Our target was an FeS cluster biogenesis domain-containing protein from Clostridium.

Target sequence: MNIVFDEKVKKALLELLKDTSADYIRIKPFRGCGKPAYQISISFKGKKDDEEKINEINFVFSKEDRDIIDNIEIKYDKDIYNDGFYIRKIL

Starting minibinder: NEEDEEGLTEEEREERERENIPYIRGILDRAVRKLKRRYGRLTFSLLRILQREMLKFVREQYGPRLAAVARAAFARLEARLRAEAAAAQ

Structure prediction before any mutation:
Amino acid sequence: MNIVFDEKVKKALLELLKDTSADYIRIKPFRGCGKPAYQISISFKGKKDDEEKINEINFVFSKEDRDIIDNIEIKYDKDIYNDGFYIRKIL
Amino acid sequence: NEEDEEGLTEEEREERERENIPYIRGILDRAVRKLKRRYGRLTFSLLRILQREMLKFVREQYGPRLAAVARAAFARLEARLRAEAAAAQ
Repeated sequence: MNIVFDEKVKKALLELLKDTSADYIRIKPFRGCGKPAYQISISFKGKKDDEEKINEINFVFSKEDRDIIDNIEIKYDKDIYNDGFYIRKIL
Repeated sequence: NEEDEEGLTEEEREERERENIPYIRGILDRAVRKLKRRYGRLTFSLLRILQREMLKFVREQYGPRLAAVARAAFARLEARLRAEAAAAQ
């Protein structure tokens, strides 16, 4: 599992987990017309999930989505956009 | 449609839903213990955060029937918290 992010993103992800009941960062792919897109949220781990700990961040995702979320980069830029997080596929 | 609906009868789907109740209860109990350990006690503000986060999770992962079961459990937990707050005054 290859999920790439820098220290600025790591700090932002840790801030999302602050003051929450959940322990995981969920990555969820979704279909639209065109390129795959991804959502980040805070979540619990369910029965059909896998987890991966990468650079001290605990991720969860559906077992069936493992290949789709492999090789992604998480970026964070609050100065450009209001919500801050972006995900792109690395090929 | 669920990914598992093919090849399952209605009774089999209902049994699978019931089998997930212990997992959801376990997640709830662990989350409550975490919040109490981290913040000293379970406040109404923390309960609202937990309820919002867990009901979203349960609805997305297990469907609206199990989300309703979880909502009932939160109603009972809130009632207990209100009783405790009243007794402390």

Every structure and outcome here reflects a computed view of the interface, and none was measured in a lab.

## Mutant 1

We began with two binder replacements, glutamate 3 to valine and leucine 35 to glutamine. Glu3, in a loop, lay near the target's like-charged Glu64, while Leu35, in helix 1, rested against the target's Ser21.

With both installed, the mutant was predicted to be an inferior binder. It had no reliable docked structure, so we could neither read its contacts nor separate the two effects. The starting design remained the running best.

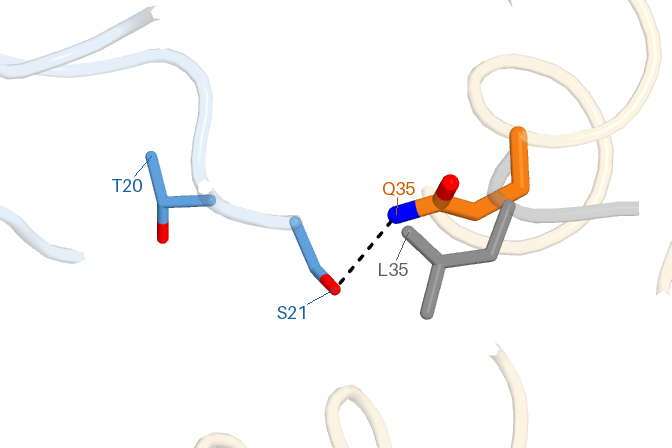
Leucine 35 to glutamine beside the target's Thr20 and Ser21, with the old side chain gray, the new one orange and target residues blue. These views use one predicted model apiece and draw its polar contacts as dashes; a bond that most other predictions lack is treated as absent in the text.

## Mutant 2

Next came glutamate 53 to alanine and tyrosine 62 to tryptophan. From helix 2, Glu53 hydrogen-bonded to the target's Thr20 and Ser21 and touched its Phe44. Tyr62, in a loop, hydrogen-bonded to the backbone of the target's Lys47.

Here the call was that predicted binding stayed about flat. Those hydrogen bonds vanished, leaving Ala53 against Phe44 and Trp62 against Lys47. Either the bonds mattered little in this design or the larger ring compensated. We kept neither replacement.

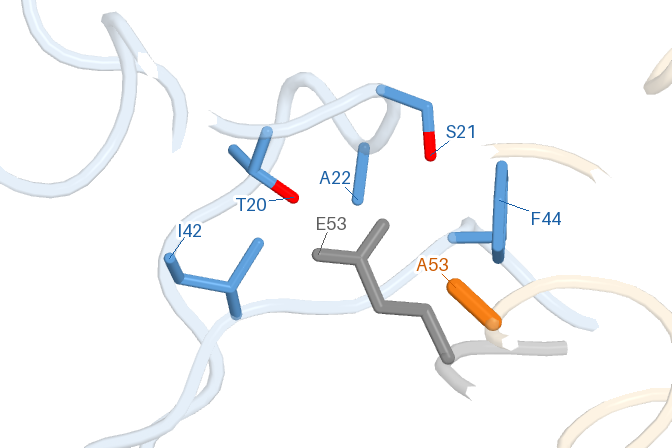
Glutamate 53 to alanine, with the target's Thr20, Ser21 and Phe44.

## Mutant 3

This mutant changed isoleucine 49 to methionine in helix 2. Ile49 only grazed the target's Asp19 and Ser21.

The computed verdict was a greatly improved binder. Met49 lay along the target's Asp19, Thr20 and Ser21, probably because its longer, flexible chain reached a loop that branched isoleucine could hardly touch. The binder's Lys34 also gained a hydrogen bond to the Ser21 backbone, while Glu53 left Phe44. This became the running best.

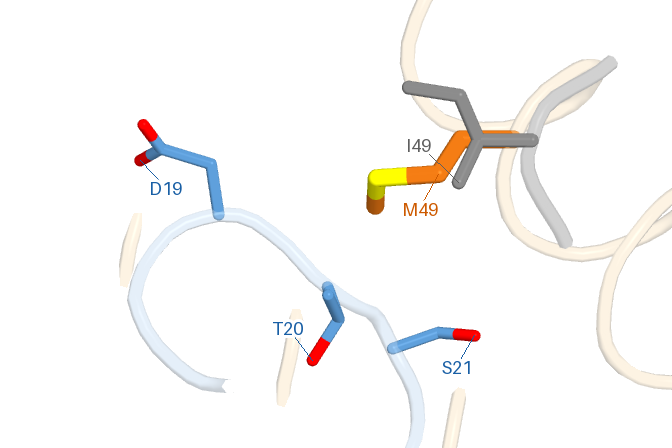
Isoleucine 49 to methionine beside the target's Asp19, Thr20 and Ser21.

## Mutant 4

We then paired leucine 35 to histidine with glutamine 61 to glutamate. Leu35 sat against the target's Ser21, and Gln61, in helix 2, brushed the target's Arg26 and Asp49.

Predicted binding after these replacements was sharply reduced. No dependable binding position emerged, so there were no contacts to explain the drop, and the running best stood.

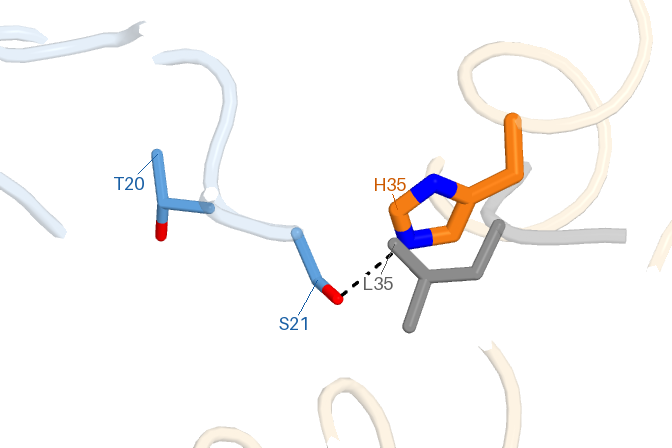
Leucine 35 to histidine near the target's Thr20 and Ser21.

## Mutant 5

Two replacements in helix 1 followed, glutamate 17 to arginine and isoleucine 27 to valine. Glu17 had no lasting target contact, and Ile27 leaned on the target's Phe44.

When we introduced them, we saw tighter predicted binding. The smaller Val27 still met Phe44, and Arg17 stayed clear of the target. The binder's Tyr23 gained packing against the target's Lys45, although its Arg16 approached the like-charged Lys48. Helix 1 may have settled more snugly, but neither replacement could be credited alone. Both joined the running best.

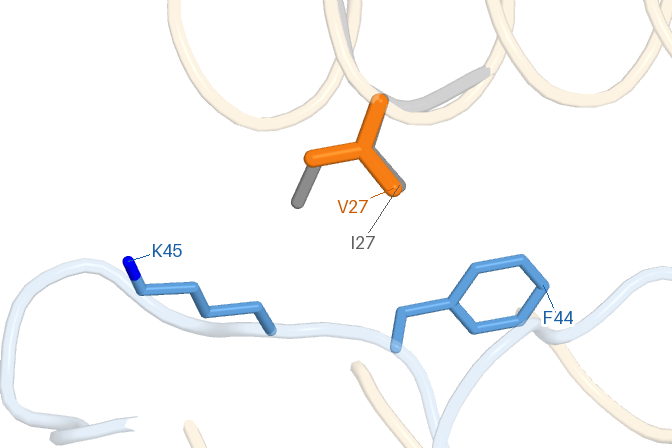
Isoleucine 27 to valine, with the target's Phe44 and Lys45.

## Mutant 6

On this background we again tried leucine 35 to histidine with glutamine 61 to glutamate. As before, Leu35 met the target's Ser21, and Gln61 skimmed its Arg26 and Asp49.

In this mutant, interaction with the target was predicted to be strongly disfavored. His35 hydrogen-bonded to Ser21, and Glu61 formed salt bridges with the target's Arg26 and Lys28. However, the binder's Met49 lost Ser21, suggesting that the new polar contacts did not make up for disturbed packing. We discarded the pair.

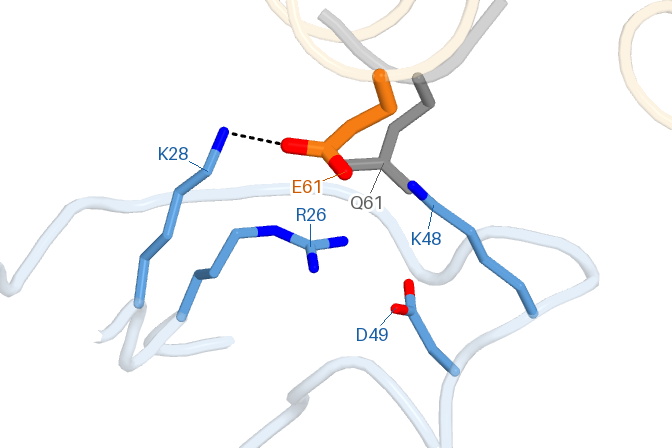
Glutamine 61 to glutamate among the target's Arg26, Lys28, Lys48 and Asp49.

## Mutant 7

Here the replacement was valine 27 to tryptophan, at the helix 1 position resting on the target's Phe44.

With tryptophan installed, the mutant was predicted to be a far inferior binder. It could not be placed on the target with confidence. Isoleucine and valine had both fitted here, so the bulky double ring probably exceeded the available room. Val27 stayed.

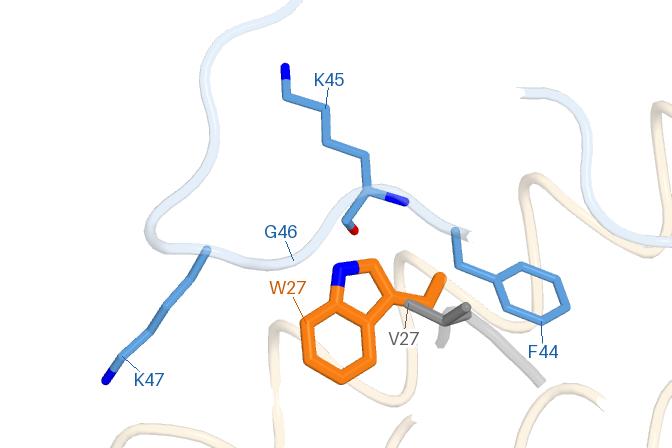
Valine 27 to tryptophan beside the target's Phe44, Lys45, Gly46 and Lys47.

## Mutant 8

We next combined arginine 30 to alanine with glutamine 61 to glutamate. Arg30, in helix 1, had no persistent target contact, and Gln61 lightly touched the target's Arg26 and Asp49.

The call this time was roughly flat predicted binding. Ala30 made no steady contact either. Glu61 formed salt bridges with the target's Arg26 and Lys28 but sat near its negative Asp49. The binder's Asn20 lost a hydrogen bond to Lys47, and Met49 lost the target's Asp19. Gains and losses may have canceled, and neither replacement was retained.

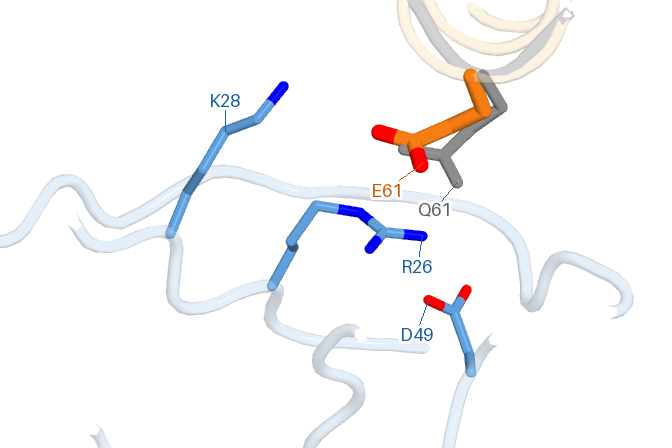
Glutamine 61 to glutamate, with the target's Arg26, Lys28 and Asp49.

## Mutant 9

This mutant carried isoleucine 24 to leucine and methionine 54 to phenylalanine. Ile24, in helix 1, did not steadily touch the target, whereas Met54, in helix 2, pressed against the target's Phe44.

The computed verdict was an improved binder. Phe54 kept that contact, and the binder's Gln61 now packed against the target's Arg26. One aromatic ring plausibly suited another, though Leu24, still away from the target, could have helped the helices fit together. Both entered the running best.

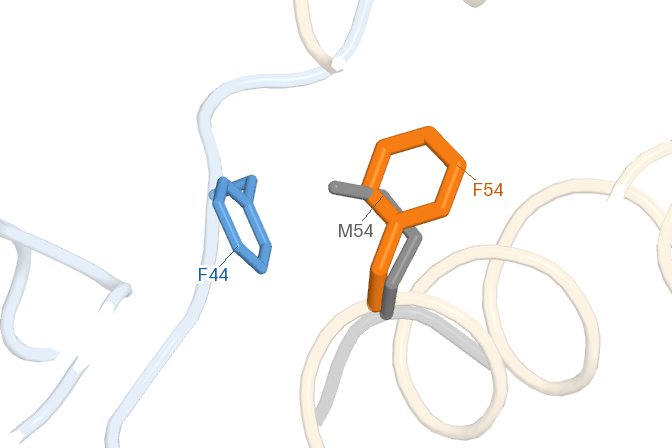
Methionine 54 to phenylalanine beside the target's Phe44.

## Mutant 10

Then came leucine 35 to isoleucine and phenylalanine 54 to isoleucine. Leu35 lay against the target's Ser21, and Phe54 against its Phe44.

After these replacements, predicted binding fell steeply, and no trustworthy docking was found. Isoleucine is just as nonpolar, but it branches next to the backbone and may have fitted either site poorly. The running best was unchanged.

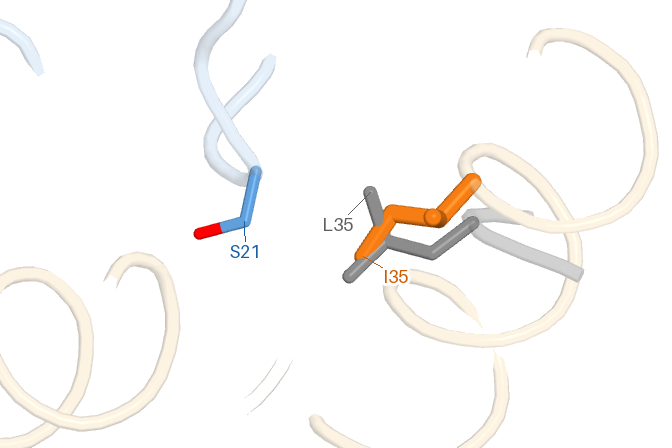
Leucine 35 to isoleucine near the target's Ser21, with the mutant laid onto the earlier design's pose.

## Mutant 11

We followed with leucine 35 to phenylalanine and glutamine 61 to alanine. The old side chains touched the target's Ser21 and Arg26, respectively.

On introducing them, we saw much looser predicted binding. Phe35 reached the target's Thr20 and Ser21, while Ala61 lost contact. Despite new hydrogen bonds elsewhere, the binder's Met49 left Ser21, Leu50 left Phe44 and Glu53 left Ile42. The ring may have wedged helix 2 away, though losing Gln61 could also have contributed. Neither was kept.

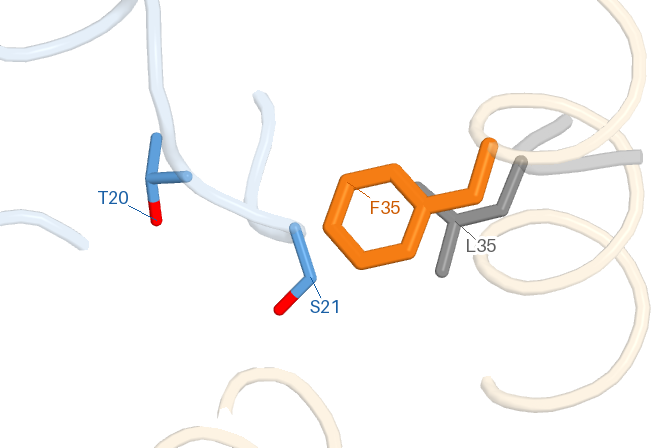
Leucine 35 to phenylalanine, with the target's Thr20 and Ser21.

## Mutant 12

Now glutamine 61 to glutamate was tested alone. Gln61 rested on Arg26, in a strand of the target.

Interaction with the target was predicted to be essentially unaffected. Glu61 kept the packing and added salt bridges to the target's Arg26 and Lys28. Repulsion from the target's Asp49, or the cost of stripping water from charges, may have offset them. Gln61 stayed.

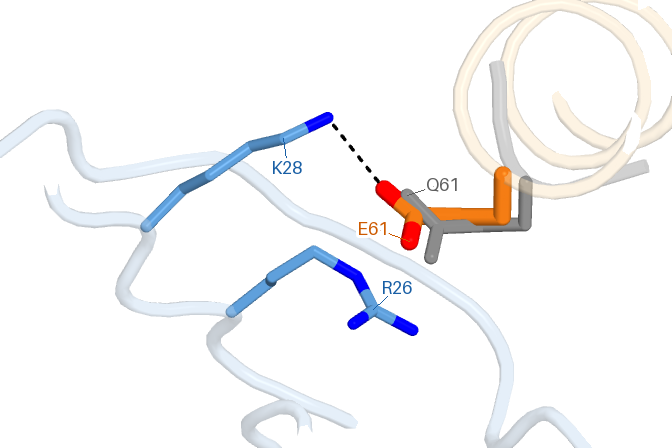
Glutamine 61 to glutamate beside the target's Arg26 and Lys28.

## Mutant 13

We returned to leucine 35 to histidine with glutamine 61 to glutamate, now alongside Leu24 and Phe54. Leu35 still met the target's Ser21, and Gln61 its Arg26.

With the pair installed, the mutant was predicted to be an inferior binder. Glu61 made its salt bridges, and His35 touched and hydrogen-bonded to Ser21. Yet Ser21 lost its packing with the binder's Met49 and a hydrogen bond with Glu53. Since Glu61 alone had been neutral, histidine was the likely cause, perhaps by disturbing those neighbors. The running best held.

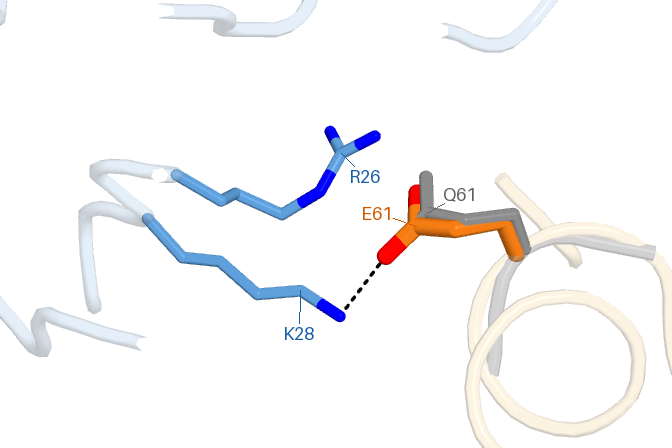
Glutamine 61 to glutamate, with the target's Arg26 and Lys28.

## Mutant 14

Next we took leucine 35 to isoleucine by itself, altering the side chain that sat on the target's Ser21.

The call was that predicted binding was far down. Ile35 had no steady target contact, the binder shifted position, and its Tyr39 lost a hydrogen bond to the target's Asp19. Because the two residues are isomers, shape apparently mattered here beyond size or oiliness. We kept Leu35.

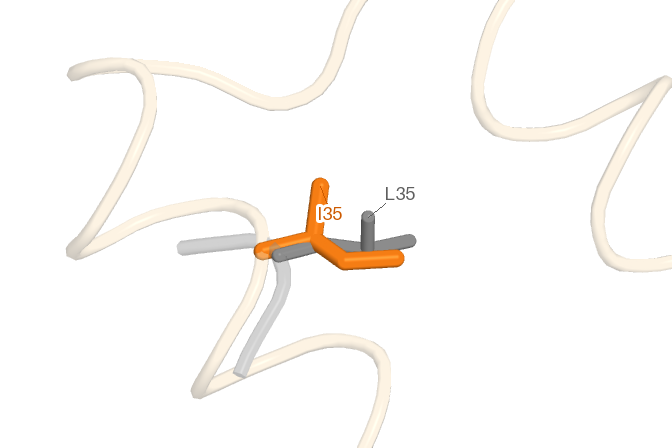
Leucine 35 to isoleucine, with the old binder laid onto the new pose and no target residue close enough to draw.

## Mutant 15

This replacement was glutamate 10 to proline, early in helix 1, where Glu10 had no regular contact with the target.

The computed verdict was a roughly equivalent binder. Pro10 had no such contact either. Proline often disrupts helices but is commonly tolerated near their start, which may explain the result. It was not carried forward.

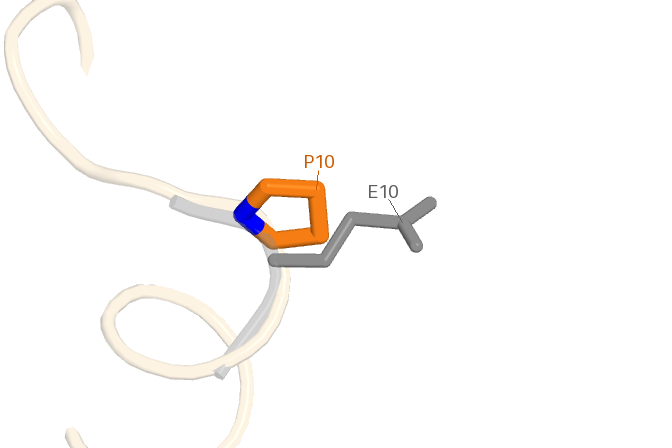
Glutamate 10 to proline, with no target residue close enough to draw.

## Mutant 16

We then changed glutamate 53 to glutamine. In the running best, Glu53 packed against the target's Thr20 and Ile42 and hydrogen-bonded to Ser21, including its backbone.

Predicted binding after this replacement was reduced. Gln53 preserved the hydrogen bonds and the Ile42 contact but lost Thr20. A neutral amide may have held the loop less firmly than a charged carboxylate, although alanine had been tolerated in the starting design alongside Trp62. Glu53 remained.

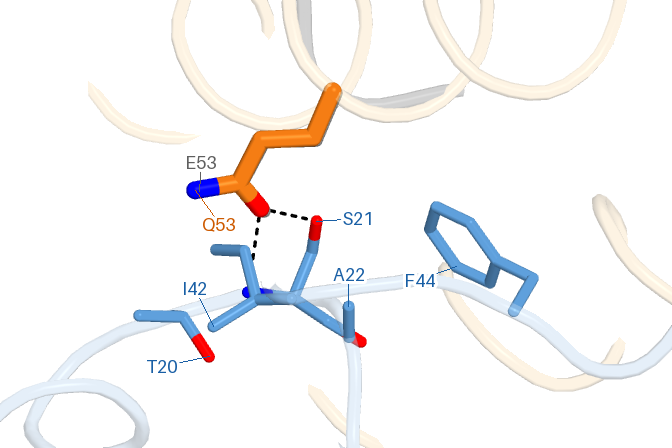
Glutamate 53 to glutamine among the target's Thr20, Ser21, Ile42 and Phe44.

## Mutant 17

Here we made glutamate 53 to leucine, again replacing the side chain that engaged the target's Thr20, Ser21 and Ile42.

With leucine introduced, we saw far looser predicted binding. Leu53 kept only Ile42, and the binder's Met49 lost Ser21. Missing hydrogen bonds could not be the whole story, given the earlier alanine mutant. Leucine's bulk may have interfered, or Glu53 may have mattered more once Met49 was present. We did not keep it.

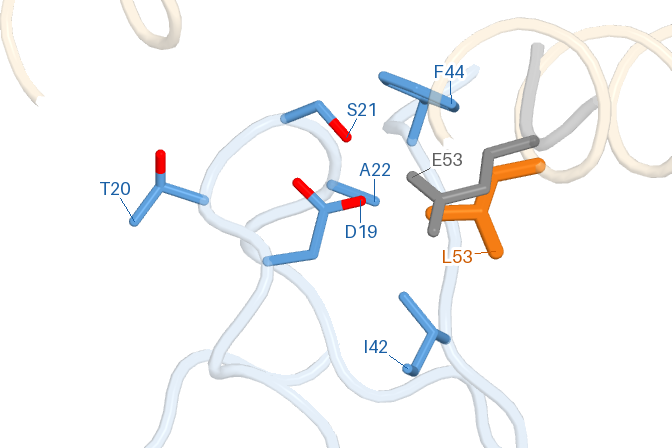
Glutamate 53 to leucine, with the target's Thr20, Ser21, Ile42 and Phe44.

## The overall best and its lessons

The overall best was mutant 9, carrying Arg17, Leu24, Val27, Met49 and Phe54. It had a confidently modeled interface and was predicted to bind far better than the start.

Final sequence: NEEDEEGLTEEEREERRRENIPYLRGVLDRAVRKLKRRYGRLTFSLLRMLQREFLKFVREQYGPRLAAVARAAFARLEARLRAEAAAAQ

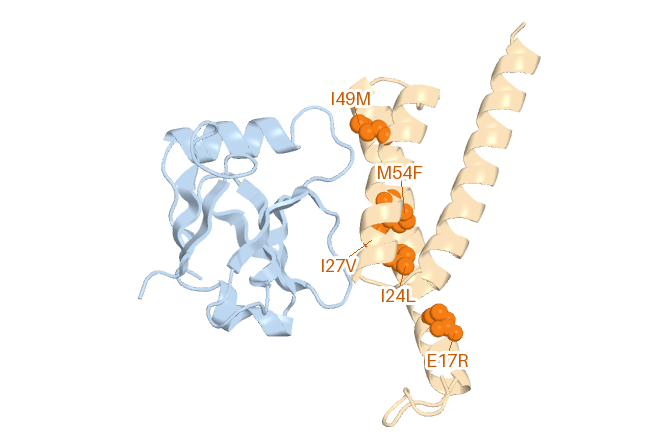
The final complex, with the target pale blue, the binder pale orange and side chains differing from the start as orange spheres.

The predictions favored close packing on two target loops. Along the loop from Asp19 to Asp23, they preferred a long, flexible methionine at binder position 49, leucine at 35 and, in the final setting, hydrogen-bonding glutamate at 53. The binder's Tyr39 and Lys34 supplied polar partners for Asp19 and Asp23.

Around the target's Phe44, they favored a nonpolar cluster, with a modest side chain at binder position 27, leucine at 50 and phenylalanines at 54 and 57. The binder's Tyr23 and Tyr62 added packing and backbone hydrogen bonds from Lys45 to Lys47. Val27 and Phe54 each arrived with a partner, so their individual value remained uncertain.

Salt bridges from position 61 brought no predicted gain. What the predictions advised against was tryptophan at 27, glutamine or leucine at 53, and replacing Leu35, even with its isomer.